# Designing a minibinder against DSBA oxidoreductase

Target, DSBA oxidoreductase from Thermanaerovibrio acidaminovorans: MEVFFDFACPYCYLVWSFLGRLGMLEGDLKWSPWMIRPDVPQGGLRRRWPLLDELRRLGSDAEVPFAELEIIPNTRRALLAYLWADQRGLSREALKATFLGFFAQGRDIGDPRELCALYAEGGLPDPSQAFEDVALMERLGQLDVRAEAIGVEVVPSFVEGDRVVLSWRTSFVMKDLAEFMRGRGI

Starting binder: RRRLEKFNTVEARVIFFLYFILKLFFPESEEFQEVEEKFEAFEEAEDDSEELFREFKRAIFRFRRNFRR

This is the structural model for those sequences.
């Protein structure tokens, strides 16, 4: 099973936290990068995060911290660092450092110095060589091509083989939850 | 359909998504059956739907809190 995600996605953060509390972040669940805002400039966009009040209330109920988020980060460096860490068997630690760094601490994970500081604080090796690594850039691009081929249109999306089995859009766009349940015998 | 429109908030969408995640990973768990019963009660209700939604939400987070591997 695979989940497509971006570090700027609050729903990916909620899912990550939820699955972490369930002990599901080890084993066969693979986290695959998918940048939701490739249009964001490298320095980010200084914006208050939309729907933040609702997200923080839900986070309080779920015991998931949300900072006052005043930036929409460019996540390219964060995703390259993640792929670099994943090659070293450190994907779980990189997910934690980066998700909490942005959502719980409000840090700019698009800034290379802040991202490196987050890795250091998490006990991780310095990821800075990932930022210009051509092979990792190619791997990130291959994930975009694969996502398009299998029909990933939104994050988070859960994928089994070449099929999206659950996505934020699927759970939201279903006209009738009862119709979904009837159609699958569940 | 009118129920889904009434519960079209960010909170409700997240709660439904978390339910389907649990269904995907724990379909045969006895603890999940309790969550599923709350979902079905909410889904079938014509009145008290807001109270039943809160019970459903609470069951999801109770499952997470009490989960044993």
């Amino acid at each position: 099973m695979e989940v497509f995600f971006d570090f700027a996605c609050p729903y990916c953060y909620l899912v990550w936290s939820f699955l972490g509390r369930l002990g599901m972040l080890e084993g066969d669940l693979k986290w695959s990068p998918w940048m939701i805002r490739p249009d964001v400039p490298q320095g980010g966009l200084r914006r208050r995060w939309p729907l933040l009040d609702e997200l923080r209330r839900l986070g309080s109920d779920a015991e998931v911290p949300f900072a006052e988020l005043e930036i929409i980060p460019n996540t390219r460096r964060a995703l390259l660092a993640y792929l670099w860490a994943d090659q070293r068997g450190l994907s779980r630690e990189a997910l934690k450092a980066t998700f909490l760094g942005f959502f719980a601490q409000g840090r700019d994970i698009g800034d290379p110095r802040e991202l490196c500081a987050l890795y250091a604080e998490g006990g991780l090796p310095d990821p800075s060589q990932a930022f210009e690594d051509v092979a990792l850039m190619e791997r990130l691009g291959q994930l975009d091509v694969r996502a398009e081929a299998i029909g990933v249109e939104v994050v988070p999306s859960f994928v089994e083989g070449d099929r999206v089995v659950l996505s934020w859009r699927t759970s939201f766009v279903m006209k009738d939850l009862a119709e979904f349940m009837r159609g699958r015998g569940i | 359909r009118r129920r889904l429109e009434k519960f079209n908030t960010v909170e409700a969408r997240v709660i439904f998504f978390l339910y389907f995640i649990l269904k995907l990973f724990f379909p045969e768990s006895e603890e999940f059956q309790e969550v599923e019963e709350k979902f079905e009660a909410f889904e079938e209700a014509e009145d008290d739907s807001e109270e039943l939604f809160r019970e459903f939400k609470r069951a999801i987070f109770r499952f997470r809190r009490n989960f044993r591997r």

Every structure and binding effect described here is computed rather than measured.

1. Against the target, Y19→H + R64→K makes for a far worse predicted binder than the starting design, which remains the current lead. Binder Y19, in helix 1, has no lasting target contact. Binder R64, in helix 3, lies against target F18, R21, L22 and A62 and hydrogen-bonds to the A62 backbone. The variant cannot be placed reliably on the target, so the responsible substitution is unknown.

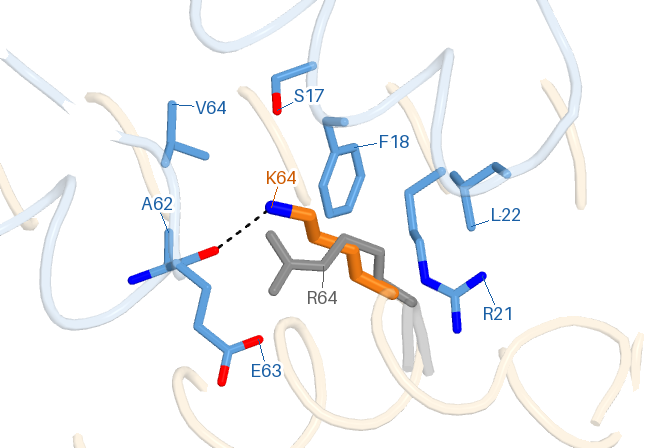
R64→K near target F18, R21, L22 and A62, with the old side chain gray, the new one orange and target residues blue. Here and below, any dashes link polar atoms that lie close in one sampled model; some don't hold up in repeat predictions, and the text doesn't count them.

2. The R13→F + F17→M + E36→F variant is predicted to bind worse than the current lead. In helix 1, binder F17 fits among target V15, P156, F158, L166, S167 and W168. Methionine keeps V15 and W168 and adds Y11, and the binder shifts. Binder F13 retains target W168 and adds Y11 and M174, while position 36 stays off the interface. Poorer filling of the F17 pocket is a plausible cause.

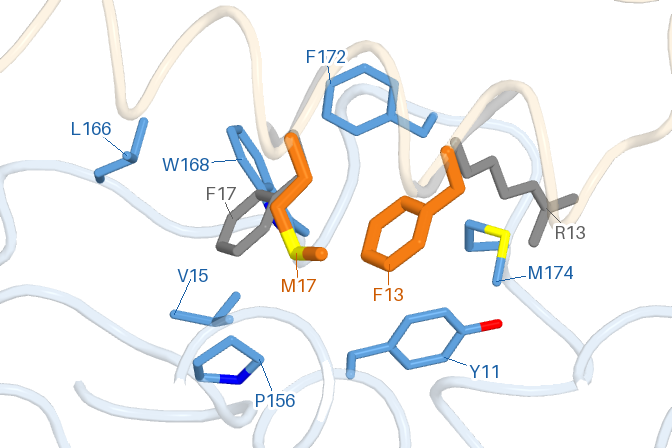
F17→M and R13→F near target Y11, V15, W168 and M174.

3. R64→A + N66→D seems to help predicted binding, and the variant becomes the current lead. Alanine keeps contact with target F18 and L22 and removes a positive charge beside target R21. That relief may outweigh the lost backbone hydrogen bond. Binder L22 and F26 now reach target L22, and binder R68 meets target R21. Position 66 makes no lasting contact, though its contribution cannot be separated.

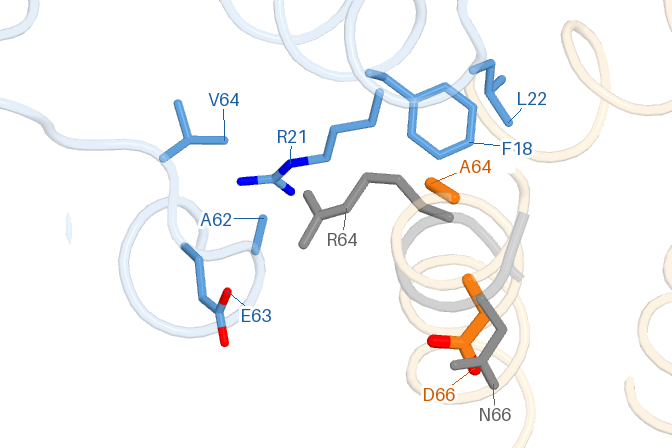
R64→A and N66→D near target F18, R21 and L22.

4. Predicted affinity after R13→A + K23→R stands about level with that of the current lead, which is kept. Binder A13 still touches target W168 but gives up F172, and binder R23 loses the lysine's contacts with target F180 and M181. Neither original side chain appears essential.

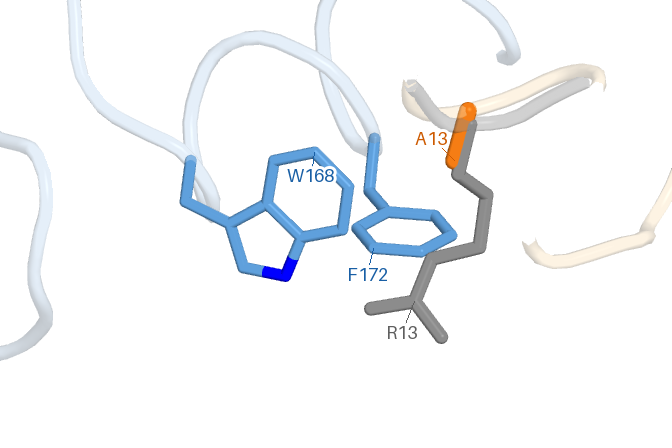
R13→A beside target W168 and F172.

5. F39→V + A64→L + R68→S makes for a worse predicted binder. In helix 2, valine loses the phenylalanine's contacts with target L177 and M181. Binder S68 gives up target L22 and a salt bridge to target E26. Binder L64 has the same partners as alanine, but binder L22 and I60 lose target F18. Any of these losses could matter.

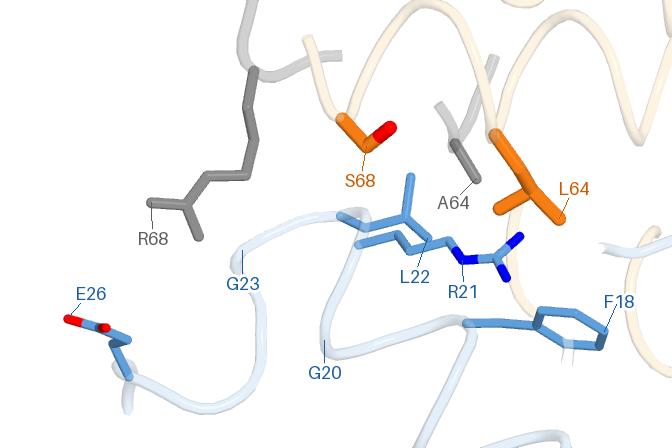
A64→L and R68→S near target F18, R21, L22 and E26.

6. The L18→F + F39→I + I60→F variant is modelled as a worse binder than the current lead. Binder position 18 extends from target F18 to L14 and V15, while positions 39 and 60 keep their partners. Despite gains elsewhere, binder F16 loses target M174, binder F26 loses target L22, and the salt bridge from binder K57 to target D61 breaks. Two new rings beside target F18 may crowd the interface.

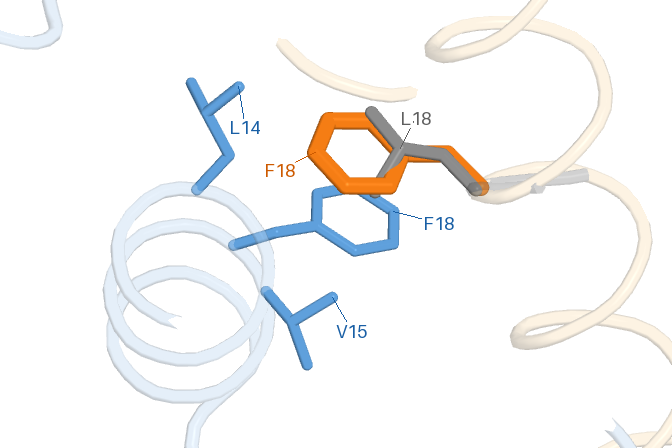
L18→F beside target L14, V15 and F18.

7. F17→S + F67→Y seems to hurt computed binding. Within the target pocket that held the phenylalanine, small, polar S17 reaches only W168. Binder Y67 still meets target L22, while binder L22 and I60 lose target F18. As in round 2, the vacated pocket is the likelier cause.

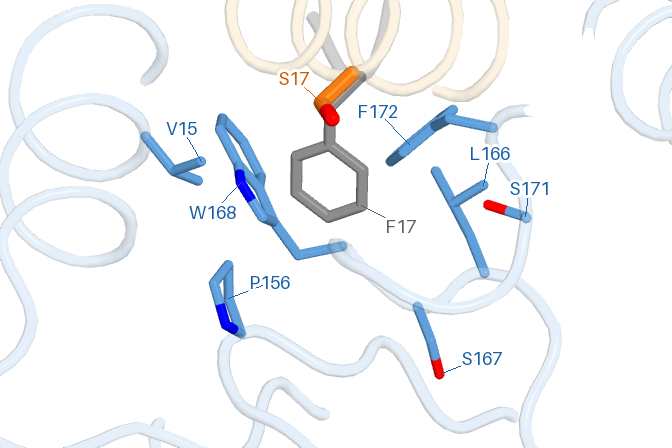
F17→S among target V15, P156, L166, S167 and W168.

8. Expected affinity after F17→I + F39→H stands far below that of the current lead. Binder I17 only grazes target V15 and W168, binder H39 loses target L177 and M181, and the binder shifts. Hydrophobicity alone seems insufficient at position 17, where a broad ring reaches farther, although the histidine may share the blame.

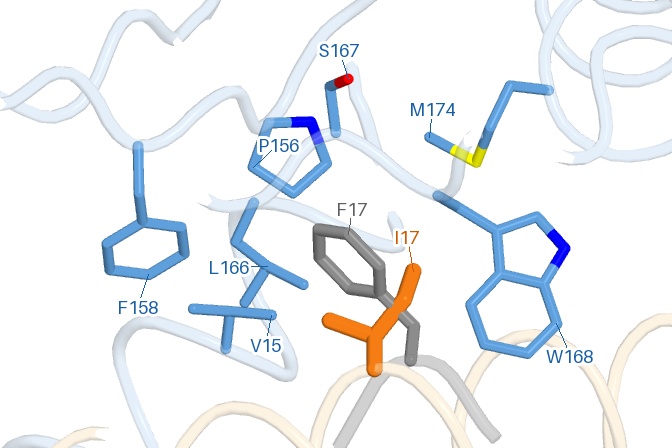
F17→I among target V15, P156, F158, L166 and W168.

9. L4→I + V14→Q makes for a far worse predicted binder. Binder L4, in a loop, merely brushes target M174, whereas binder V14, in helix 1, nestles among target Y11, L14, L58 and W168. No reliable bound arrangement emerges. A longer, polar side chain probably suits this nonpolar hollow poorly.

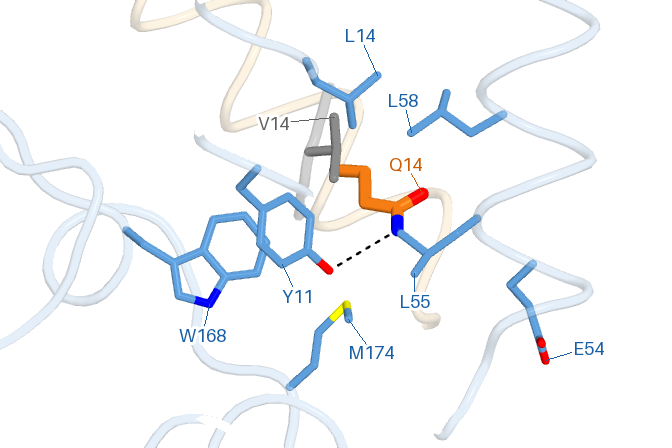
V14→Q among target Y11, L14, L58 and W168.

10. The F17→S + F25→W variant is predicted to bind far worse than the current lead. It has no dependable placement on the target. Binder F25 had rested against target M1, M24 and F158. Since serine at position 17 accompanies a smaller drop in round 7, bulky tryptophan may add a second defect along helix 1.

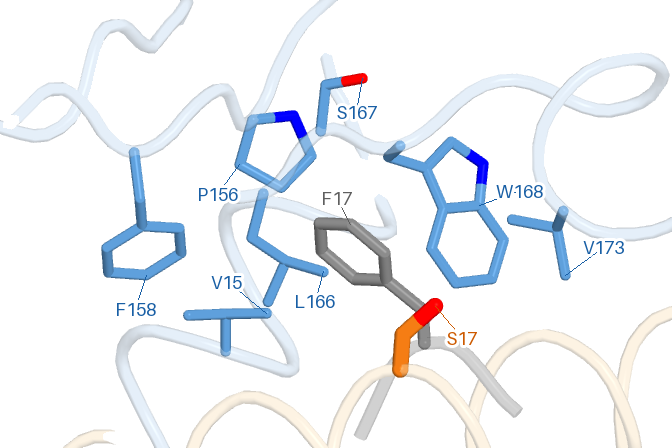
F17→S near target V15, P156, F158 and W168.

11. L18→F + D47→E seems to help predicted binding, and both substitutions enter the current lead. Binder L18 touches only target F18, but the larger ring also covers target L14 and V15. Loop position 47 stays clear of the target, so added nonpolar burial is the likely benefit. The same ring appears in round 6, suggesting that its companions caused that setback.

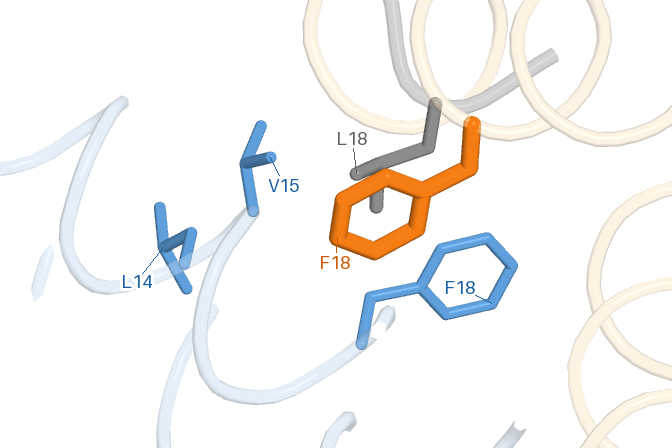
L18→F with target L14, V15 and F18.

12. Computed affinity after V14→E + F67→Y stands far below that of the current lead. The variant finds no convincing position on the target. Glutamate would put a charge among target Y11, L14, L58 and W168, where shedding its water is costly. Binder Y67 can keep contact with target L22, as in round 7, so suspicion falls mainly on position 14.

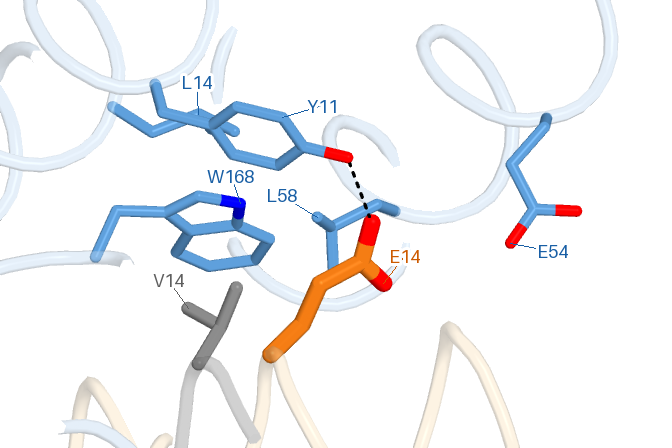
V14→E among target Y11, L14, E54, L58 and W168.

13. E43→M + I60→V + F67→M makes for a better predicted binder, which becomes the current lead. In helix 3, binder V60 still meets target F18, and binder M67 still meets target L22. Position 43, in helix 2, has no persistent contact before or after. These unchanged partners do not explain the gain.

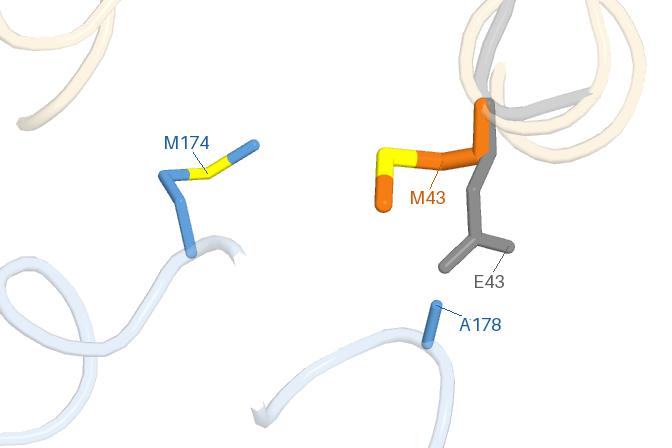
E43→M near target M174 and A178, with the old binder laid onto the new pose.

14. The K23→I + V60→L variant is expected to bind far worse than the current lead. Binder K23 has no lasting contact in this lead, and isoleucine only skims target R184. Binder L60 touches target F18, as valine does. Side-chain shape may matter, but the contacts leave so large a drop unexplained.

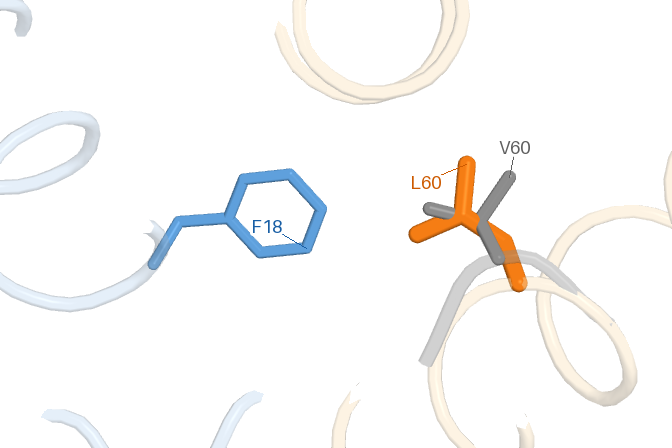
V60→L beside target F18.

15. T9→P + R13→K seems to hurt modelled binding. Binder K13 keeps target W168 and trades S171 for M174, while loop position 9 stays off the target. Binder N8 gains a hydrogen bond to target E54, and binder M43 reaches target F180. Because round 4 tolerates losing R13, proline may be at fault, perhaps by constraining the backbone just before helix 1.

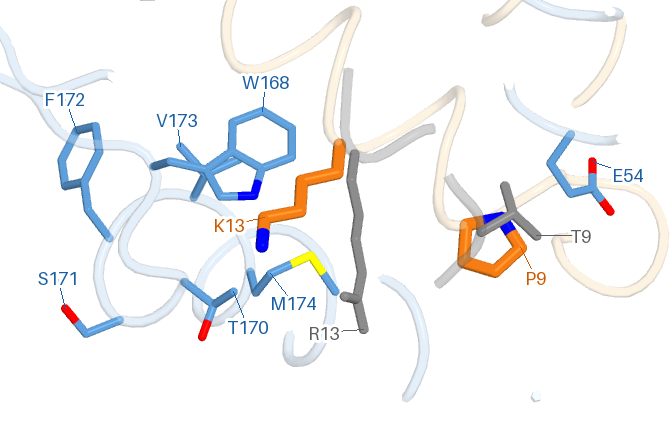
R13→K and T9→P near target E54, W168, S171 and M174.

16. Predicted affinity after E11→D + F16→L + F25→Y stands below that of the current lead. Binder D11 leaves a negative charge beside target D61, and position 16 switches from target M174 to L177. Binder Y25 keeps its ring's partners and hydrogen-bonds to target E160, but neighbouring binder L24 loses target M1 and F158. The new bond may not repay the disturbed packing.

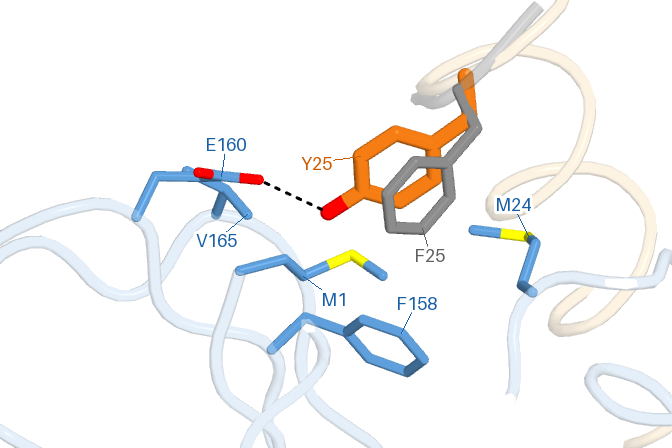
F25→Y near target M1, M24, F158 and E160.

The best design overall comes from round 13 and is predicted to bind far better than the start. It carries L18→F + E43→M + D47→E + I60→V + R64→A + N66→D + F67→M.

Final binder: RRRLEKFNTVEARVIFFFYFILKLFFPESEEFQEVEEKFEAFMEAEEDSEELFREFKRAVFRFARDMRR

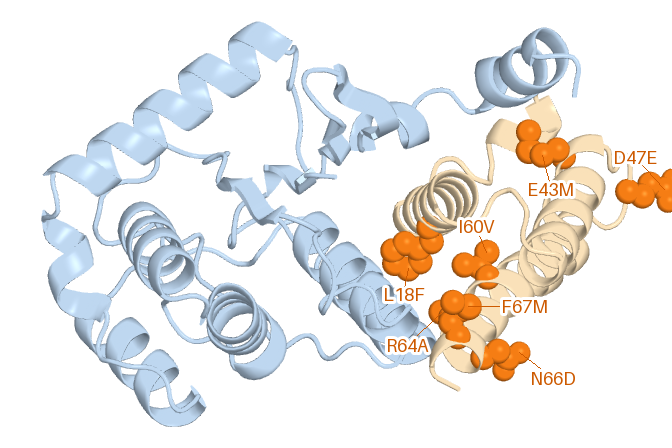
The final complex, with the target pale blue, the binder pale orange and side chains that differ from the start as orange spheres.

The predictions favor a closely fitted nonpolar face on binder helix 1. This means compact valine at position 14 between target Y11, L14, L58 and W168, phenylalanine at 17 in the pocket around target P156 and F158, and another at 18 across target L14, V15 and F18. Binder I21, L24 and F25 extend this face, while binder F39 covers target L177 from helix 2.

On helix 3, they favor modest nonpolar side chains: binder V60 and A64 against target F18, and binder M67 against target L22. Binder K57 supplies a salt bridge to target D61.

The changes to avoid are polar or charged residues at 14, loss of the ring at 17 and, less certainly, positive charge at 64, larger rings at 25, replacement of F39, and leucine or phenylalanine at 60. Every round combines substitutions, so each single-position preference remains an inference.